Editing a minibinder against a Chloroflexota monooxygenase

The target is an antibiotic biosynthesis monooxygenase from a Chloroflexota bacterium: MAEVAIVRRVFLLPGREADALAWLHHTEPLRRAAGQTRQFVVRGLIDSHEYQWIQFWRSYEAYDTWRRGPTRADLNDQRGRFMTHEPTRAYDVVE

The starting design is a 64-residue minibinder: RLIRFPDGEEYTIPEFARMLAEAVEQDPSMSPEARRHWMRWLEKRLEAYANGDEDAFFSDDDDD

The site on the target has a hydrophobic patch formed by Phe11, Leu12, Leu13, Pro14, Phe82 and Met83. Around it lie charged and polar residues, including Arg16, Asp47, Asp77, Arg81 and Thr84. The binder meets this surface with its strands, helices and loops, and with an acidic tail.

All structures and changes in binding described here are computed, and none has been checked by experiment. Each round edits the binder and compares it with the baseline, meaning the best design so far.

Round 1. What happens with p.Tyr11Arg in strand 2, p.Leu20Ile in helix 1 and p.Phe58Tyr in helix 3? Prediction: The set is expected to hurt. The original residues lie against target Arg16, Leu13 and Asp77, respectively, the first only lightly. The edited binder cannot be placed reliably on the target, so the cause stays unclear.

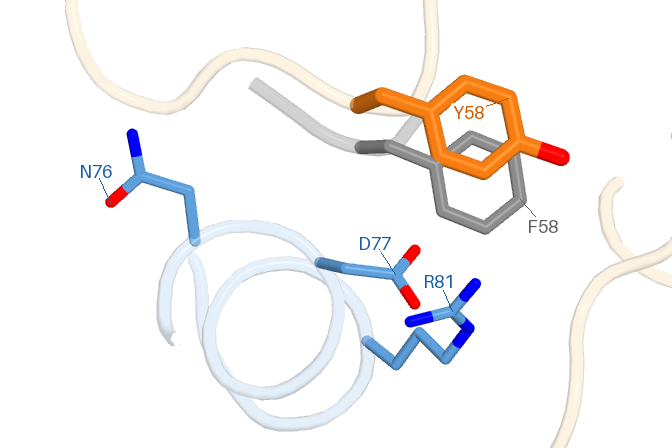
The p.Phe58Tyr edit, with the old side chain in gray, the new one in orange, and target Asn76, Asp77 and Arg81 in blue. Each close-up shows one of several predicted models, with close polar atoms joined by dashes; the text goes by what most predictions agree on, which may be fewer bonds.

Round 2. How do the loop edits p.Arg1Glu, p.Ser29Phe and p.Met30Asn fare? Prediction: Modeled affinity is lower. In the baseline, Arg1 forms a salt bridge with target Asp77, the Ser29 backbone hydrogen-bonds to target His49, and Met30 rests on target Pro14. Reversing the charge at position 1 could repel Asp77, but there is no dependable new structure to check.

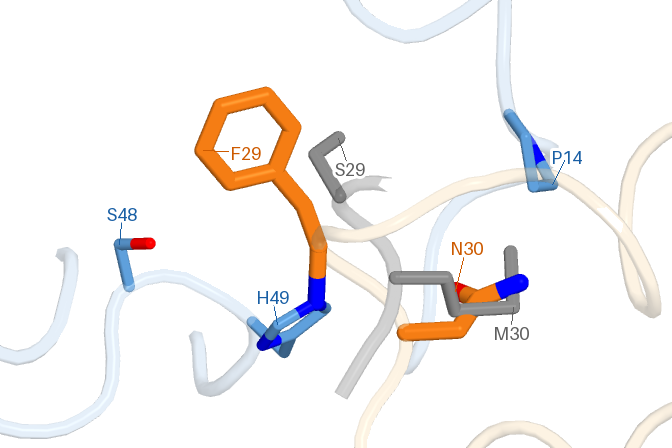
The p.Met30Asn and p.Ser29Phe edits beside target Pro14, Ser48 and His49.

Round 3. What does p.Leu20Ala do in helix 1? Prediction: It is expected to help, and it enters the baseline. Alanine only grazes target Leu13, where leucine packed, and binder Phe5 loses that contact. However, binder Val24 and Asp27 now reach target Pro14, and binder Trp38 gains a hydrogen bond to the target's Phe11 backbone. The smaller side chain may let the helix settle closer.

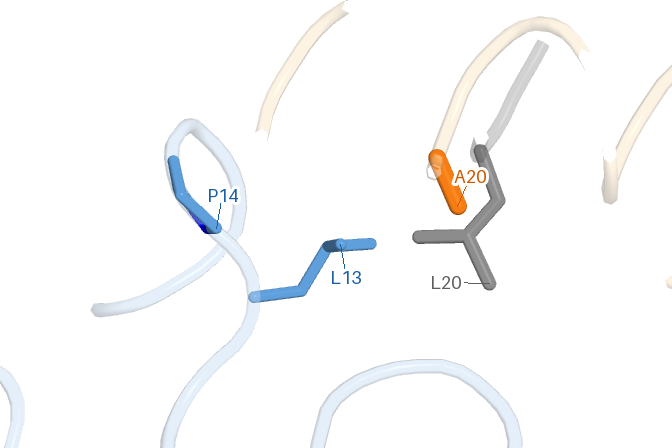
The p.Leu20Ala edit beside target Leu13 and Pro14.

Round 4. What follows from p.Glu9Trp in strand 2, p.Val24Met in helix 1 and p.Trp38Val in helix 2? Prediction: Computed affinity is far lower, with no trustworthy placement of the binder. Baseline Trp38 spans the hydrophobic patch and hydrogen-bonds to the target backbone at Phe11 and Leu12. Valine's small, nonpolar side chain can do neither. Losing Glu9's salt bridge to target Arg16 or crowding target Pro14 with Met24 may also matter.

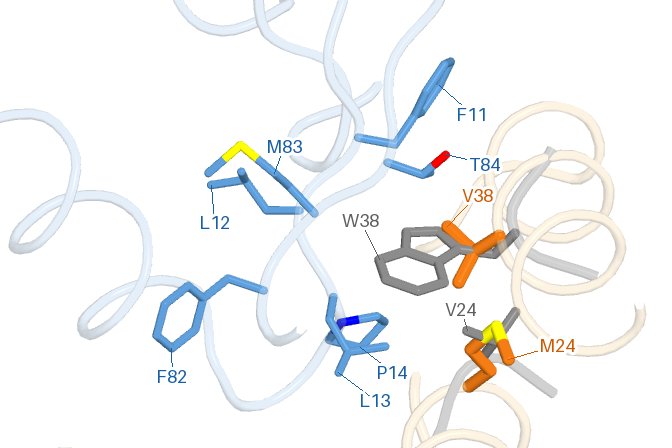
The p.Trp38Val and p.Val24Met edits with target Phe11 to Pro14 and Phe82 to Thr84.

Round 5. How does p.Phe16Leu in helix 1 compare? Prediction: This single edit is expected to hurt greatly. Phenylalanine sits against target Leu13 and Arg81, whereas leucine makes no lasting contact. Binder Asp27, Trp38 and Asp62 lose interactions too. Hydrophobicity alone seems insufficient here, and the ring's reach and flat face probably matter.

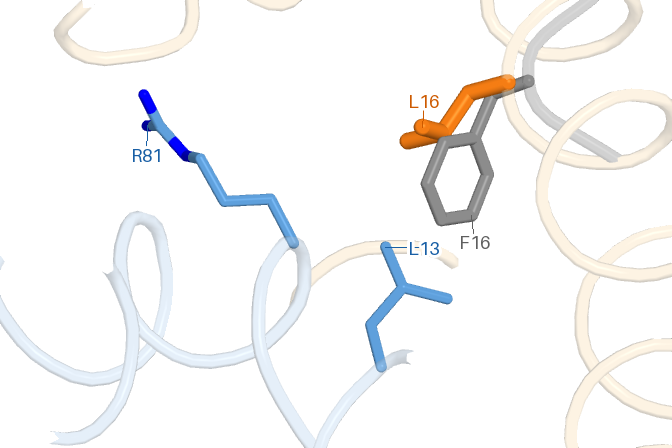
The p.Phe16Leu edit beside target Leu13 and Arg81.

Round 6. What about p.Arg4Ala in strand 1, together with p.Trp38Asn and p.Phe58Met? Prediction: Affinity is predicted to be much lower, and the binding geometry is uncertain. Baseline Arg4 bonds to target Arg81 through its backbone, and Phe58 only brushes the target. Trp38 is the likeliest loss, since asparagine can hydrogen-bond but cannot cover the same hydrophobic area. The edits are not tested separately, though.

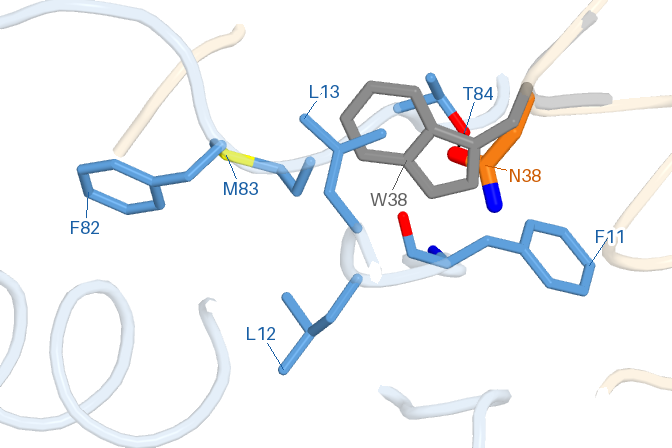
The p.Trp38Asn edit with target Phe11 to Leu13 and Phe82 to Thr84.

Round 7. What is the effect of p.Arg1His, p.Ala23His and p.Met30Arg? Prediction: Together they are expected to hurt badly. No reliable complex emerges, so any explanation is tentative. Histidine probably gives up Arg1's salt bridge with target Asp77. The other edits bring bulk and charge near target Pro14, which Ala23 in helix 1 skims and Met30 packs against.

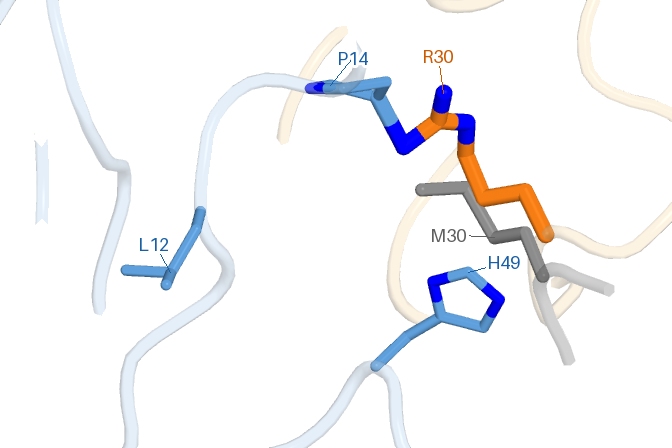
The p.Met30Arg edit beside target Leu12, Pro14 and His49.

Round 8. Where do p.Ile3Leu and p.Arg4Pro in strand 1, plus p.Phe58Ile, leave the design? Prediction: Modeled affinity is lower. Ile58 gains packing on target Asp77 and Pro4 keeps the backbone bond to target Arg81, but Leu3 makes less contact with Arg81 than isoleucine did. Binder Arg1 loses its salt bridge, Val24 leaves target Pro14, and Trp38 loses its bond to target Leu12, suggesting a wider shift in fit.

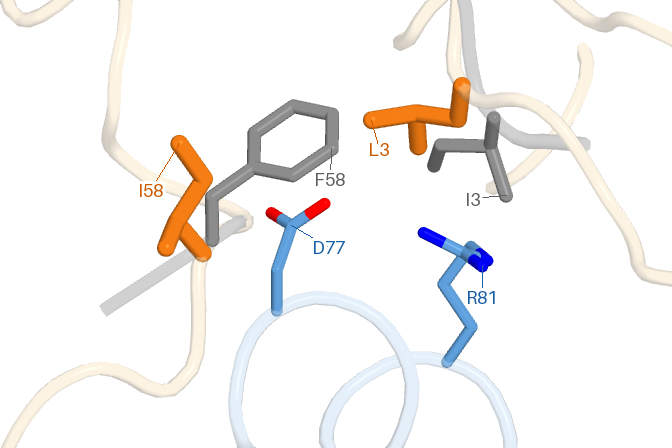
The p.Phe58Ile and p.Ile3Leu edits beside target Asp77 and Arg81.

Round 9. What comes of p.Phe5Leu in strand 1, p.Met30Ile in the loop and p.Ala34Tyr in helix 2? Prediction: Expected affinity is far lower. Tyr34 reaches beyond alanine's contact with target Phe11 and bonds to the target's Leu12 backbone, while binder Trp38 loses its own bond there. Leu5 gives up target Phe82, and Ile30 gives up target Pro14. The tyrosine's new contacts may come at the expense of better ones.

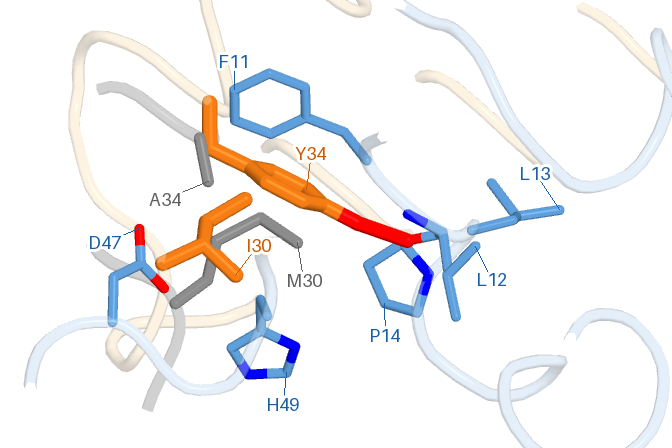
The p.Ala34Tyr and p.Met30Ile edits with target Phe11, Leu12, Pro14 and His49.

Round 10. How does the binder respond to p.Met19Tyr in helix 1, with p.Ala34Ser and p.Trp41Ser in helix 2? Prediction: Computed affinity is higher, and all three join the baseline. Each new hydroxyl-bearing residue finds a hydrogen bond: Tyr19 to target Arg16, Ser34 to target Asp47 and Ser41 to target Thr84. Tyr19 also packs against target Leu13, which methionine hardly reached. Binder Arg45 now bonds to the target backbone at Gly80 and Met83, perhaps using room left by Trp41. The credit belongs to the set.

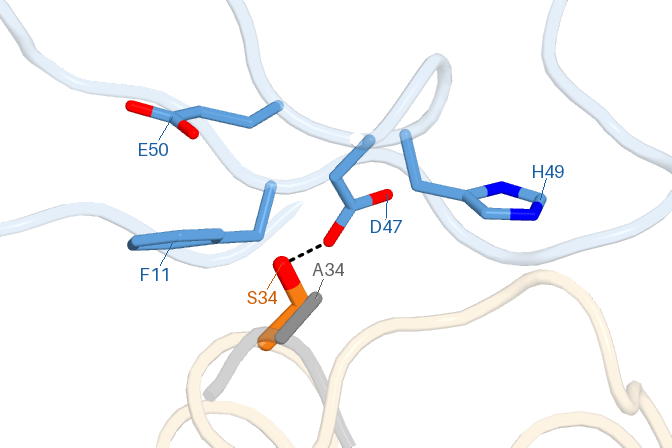
The p.Ala34Ser edit beside target Phe11, Asp47, His49 and Glu50.

Round 11. What does p.Ser59Arg do in helix 3? Prediction: Modeled affinity is about the same, so the baseline stands. Serine only brushes target Asn76, and arginine finds no stable partner on the target.

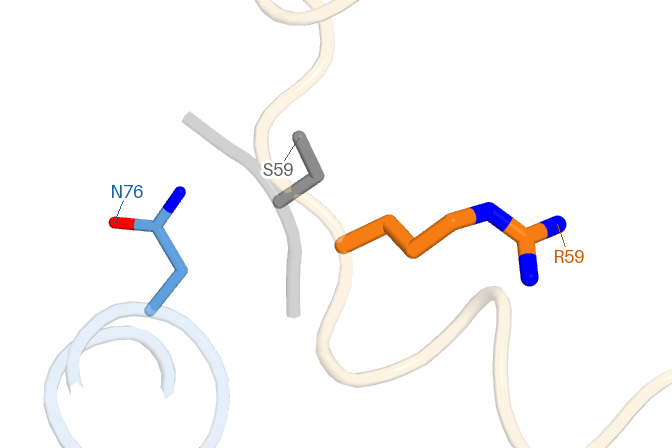
The p.Ser59Arg edit near target Asn76.

Round 12. How do p.Arg4Leu, p.Phe5Lys and p.Ser34Val fare together? Prediction: They are expected to hurt severely. Position 4 loses its backbone bond, and Lys5 keeps none of the ring's packing on target Arg16, Arg81 and Phe82, plausibly because the arginines repel it. Binder Asp7 also loses its salt bridge to Arg16. Val34 still touches target Phe11 and Asp47 but lacks serine's hydrogen bond.

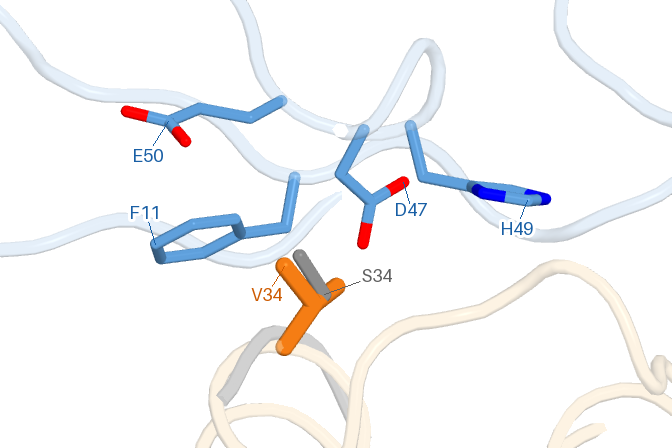
The p.Ser34Val edit beside target Phe11, Asp47, His49 and Glu50.

Round 13. What happens with p.His37Val in helix 2? Prediction: Expected affinity is essentially unchanged, and the edit is set aside. Valine keeps histidine's contact with target Phe11 and drops the one with target Glu86, which suggests that the latter contributes little.

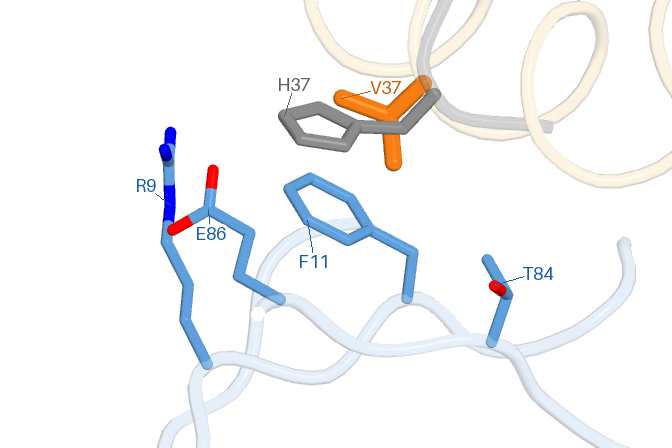
The p.His37Val edit with target Arg9, Phe11, Thr84 and Glu86.

Round 14. What about p.Ser59Gln? Prediction: It is expected neither to help nor to hurt, and serine stays. Like arginine, glutamine makes no persistent target contact, so this position appears to lie outside the working interface.

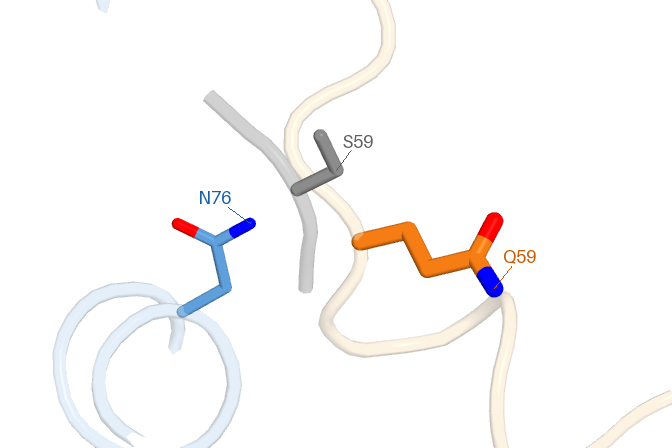
The p.Ser59Gln edit near target Asn76.

Round 15. How does p.Tyr11Asp in strand 2 compare? Prediction: Affinity is predicted to be lower. Binder Tyr11 lightly touches target Arg16, but aspartate forms no salt bridge in its place, and binder Tyr19 loses its hydrogen bond to that arginine. The ring at position 11 may help by holding its neighbors in place.

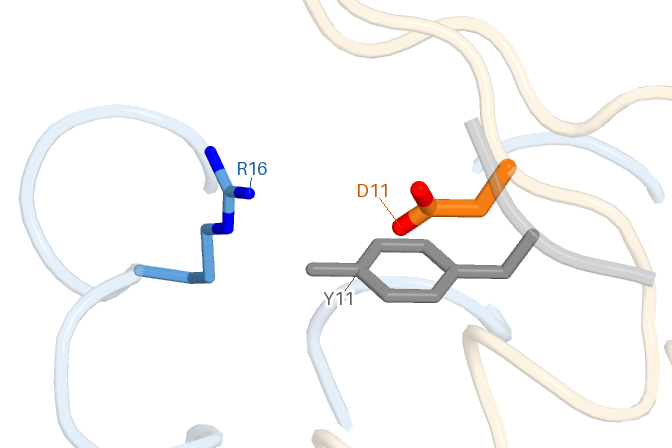
The p.Tyr11Asp edit near target Arg16.

Round 16. What is the effect of p.Phe16Glu? Prediction: Computed affinity is far lower. Glutamate forms salt bridges with target Arg16 and Arg81 but abandons target Leu13. Meanwhile, binder Asp7 and Tyr19 lose their bonds to Arg16, and binder Phe5 leaves target Phe82. Taken with round 5, this suggests that the ring supports local packing in a way that charge pairing cannot replace.

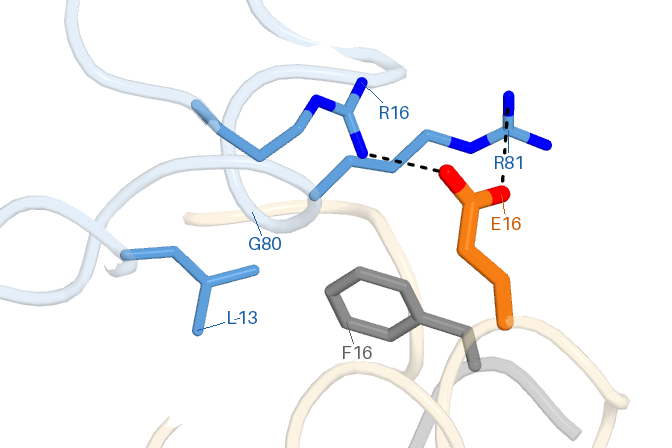
The p.Phe16Glu edit with target Leu13, Arg16, Gly80 and Arg81.

Round 17. What follows from p.Tyr19Ser, p.Glu33Asp and p.Ser34Asp? Prediction: The combination is expected to hurt. Ser19 loses tyrosine's contacts with target Leu13 and Arg16. In helix 2, the salt bridge to target Arg9 passes from position 33 to Asp34, but that puts a negative charge beside target Asp47, formerly serine's hydrogen-bond partner. Binder Trp38 also loses some contacts. Both repulsion and lost packing could contribute.

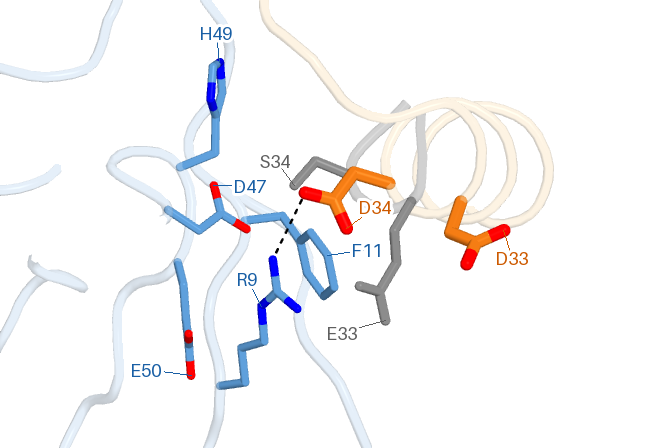
The p.Ser34Asp and p.Glu33Asp edits with target Arg9, Phe11 and Asp47.

Round 18. Where do p.Ile13Pro in helix 1, p.Glu33His and p.Ser59Arg leave the design? Prediction: Modeled affinity is higher, and all three carry forward. His33 gives up the salt bridge with target Arg9, but it packs against target Phe11 and removes a negative charge near target Glu86. Binder His37 gains contacts with target Thr84 and His85. Neither Pro13 nor Arg59 holds onto the target, and p.Ser59Arg alone was neutral. His33 is therefore a plausible contributor, though proline could act through the binder's fold.

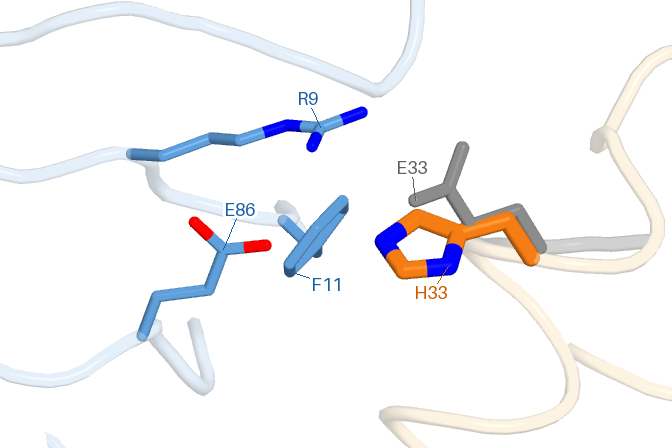
The p.Glu33His edit beside target Arg9, Phe11 and Glu86.

Round 19. What comes of p.Arg4Glu, p.His37Val and the tail edit p.Asp62Gln? Prediction: The set is expected to help and becomes the baseline. Glu4 retains the backbone bond to target Arg81, and its charge may suit that neighbor better. Val37, neutral on an earlier baseline, keeps only target Phe11. Gln62 adds a backbone hydrogen bond to target His85, while binder Asp60 trades its salt bridge with target Arg72 for bonds to target Thr84 and His85. The tail's new fit may explain the gain, but no edit is isolated.

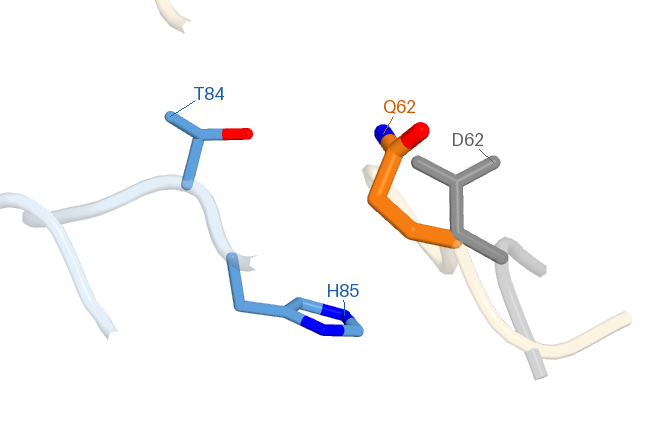
The p.Asp62Gln edit beside target Thr84 and His85.

The best design is the one from round 19, with a confidently modeled interface and far higher predicted affinity than the start. It carries p.Arg4Glu, p.Ile13Pro, p.Met19Tyr, p.Leu20Ala, p.Glu33His, p.Ala34Ser, p.His37Val, p.Trp41Ser, p.Ser59Arg and p.Asp62Gln.

Its sequence is: RLIEFPDGEEYTPPEFARYAAEAVEQDPSMSPHSRRVWMRSLEKRLEAYANGDEDAFFRDDQDD

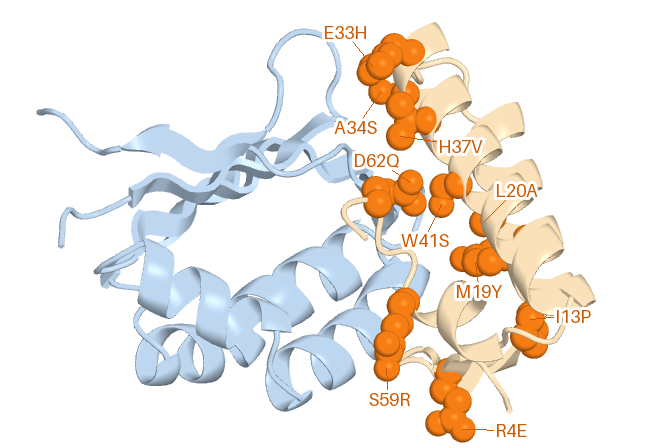
The whole final complex, with the target in pale blue, the binder in pale orange and side chains that differ from the start as orange spheres.

What does this target want from a binder? The predictions favor aromatic side chains on its hydrophobic patch: binder Trp38 across the center, Phe16 against target Leu13 and Arg81, and Phe5 against target Arg16, Arg81 and Phe82. The case for Phe16 is the most direct, since the other two change only alongside other edits. Single edits also favor alanine over leucine at binder position 20 and tyrosine over aspartate at 11.

Around that core, the favored designs match the target's polar rim with neutral hydrogen-bonding groups, namely binder Tyr19, Ser34 and Ser41. They keep Val24 and Met30 on target Pro14, set His33 on target Phe11, and run the tail along target Thr84, His85 and Thr88. They also retain salt bridges from Arg1 to target Asp77 and from Asp7 to target Arg16. Binder position 37 accepts histidine or valine, and 59 tolerates each polar residue tried.

The predictions argue against shrinking the aromatic anchors or swapping them for charged residues, even when new salt bridges form. More tentatively, they disfavor a bulky or acidic side chain at binder position 34, where a small serine can both touch target Phe11 and hydrogen-bond to target Asp47.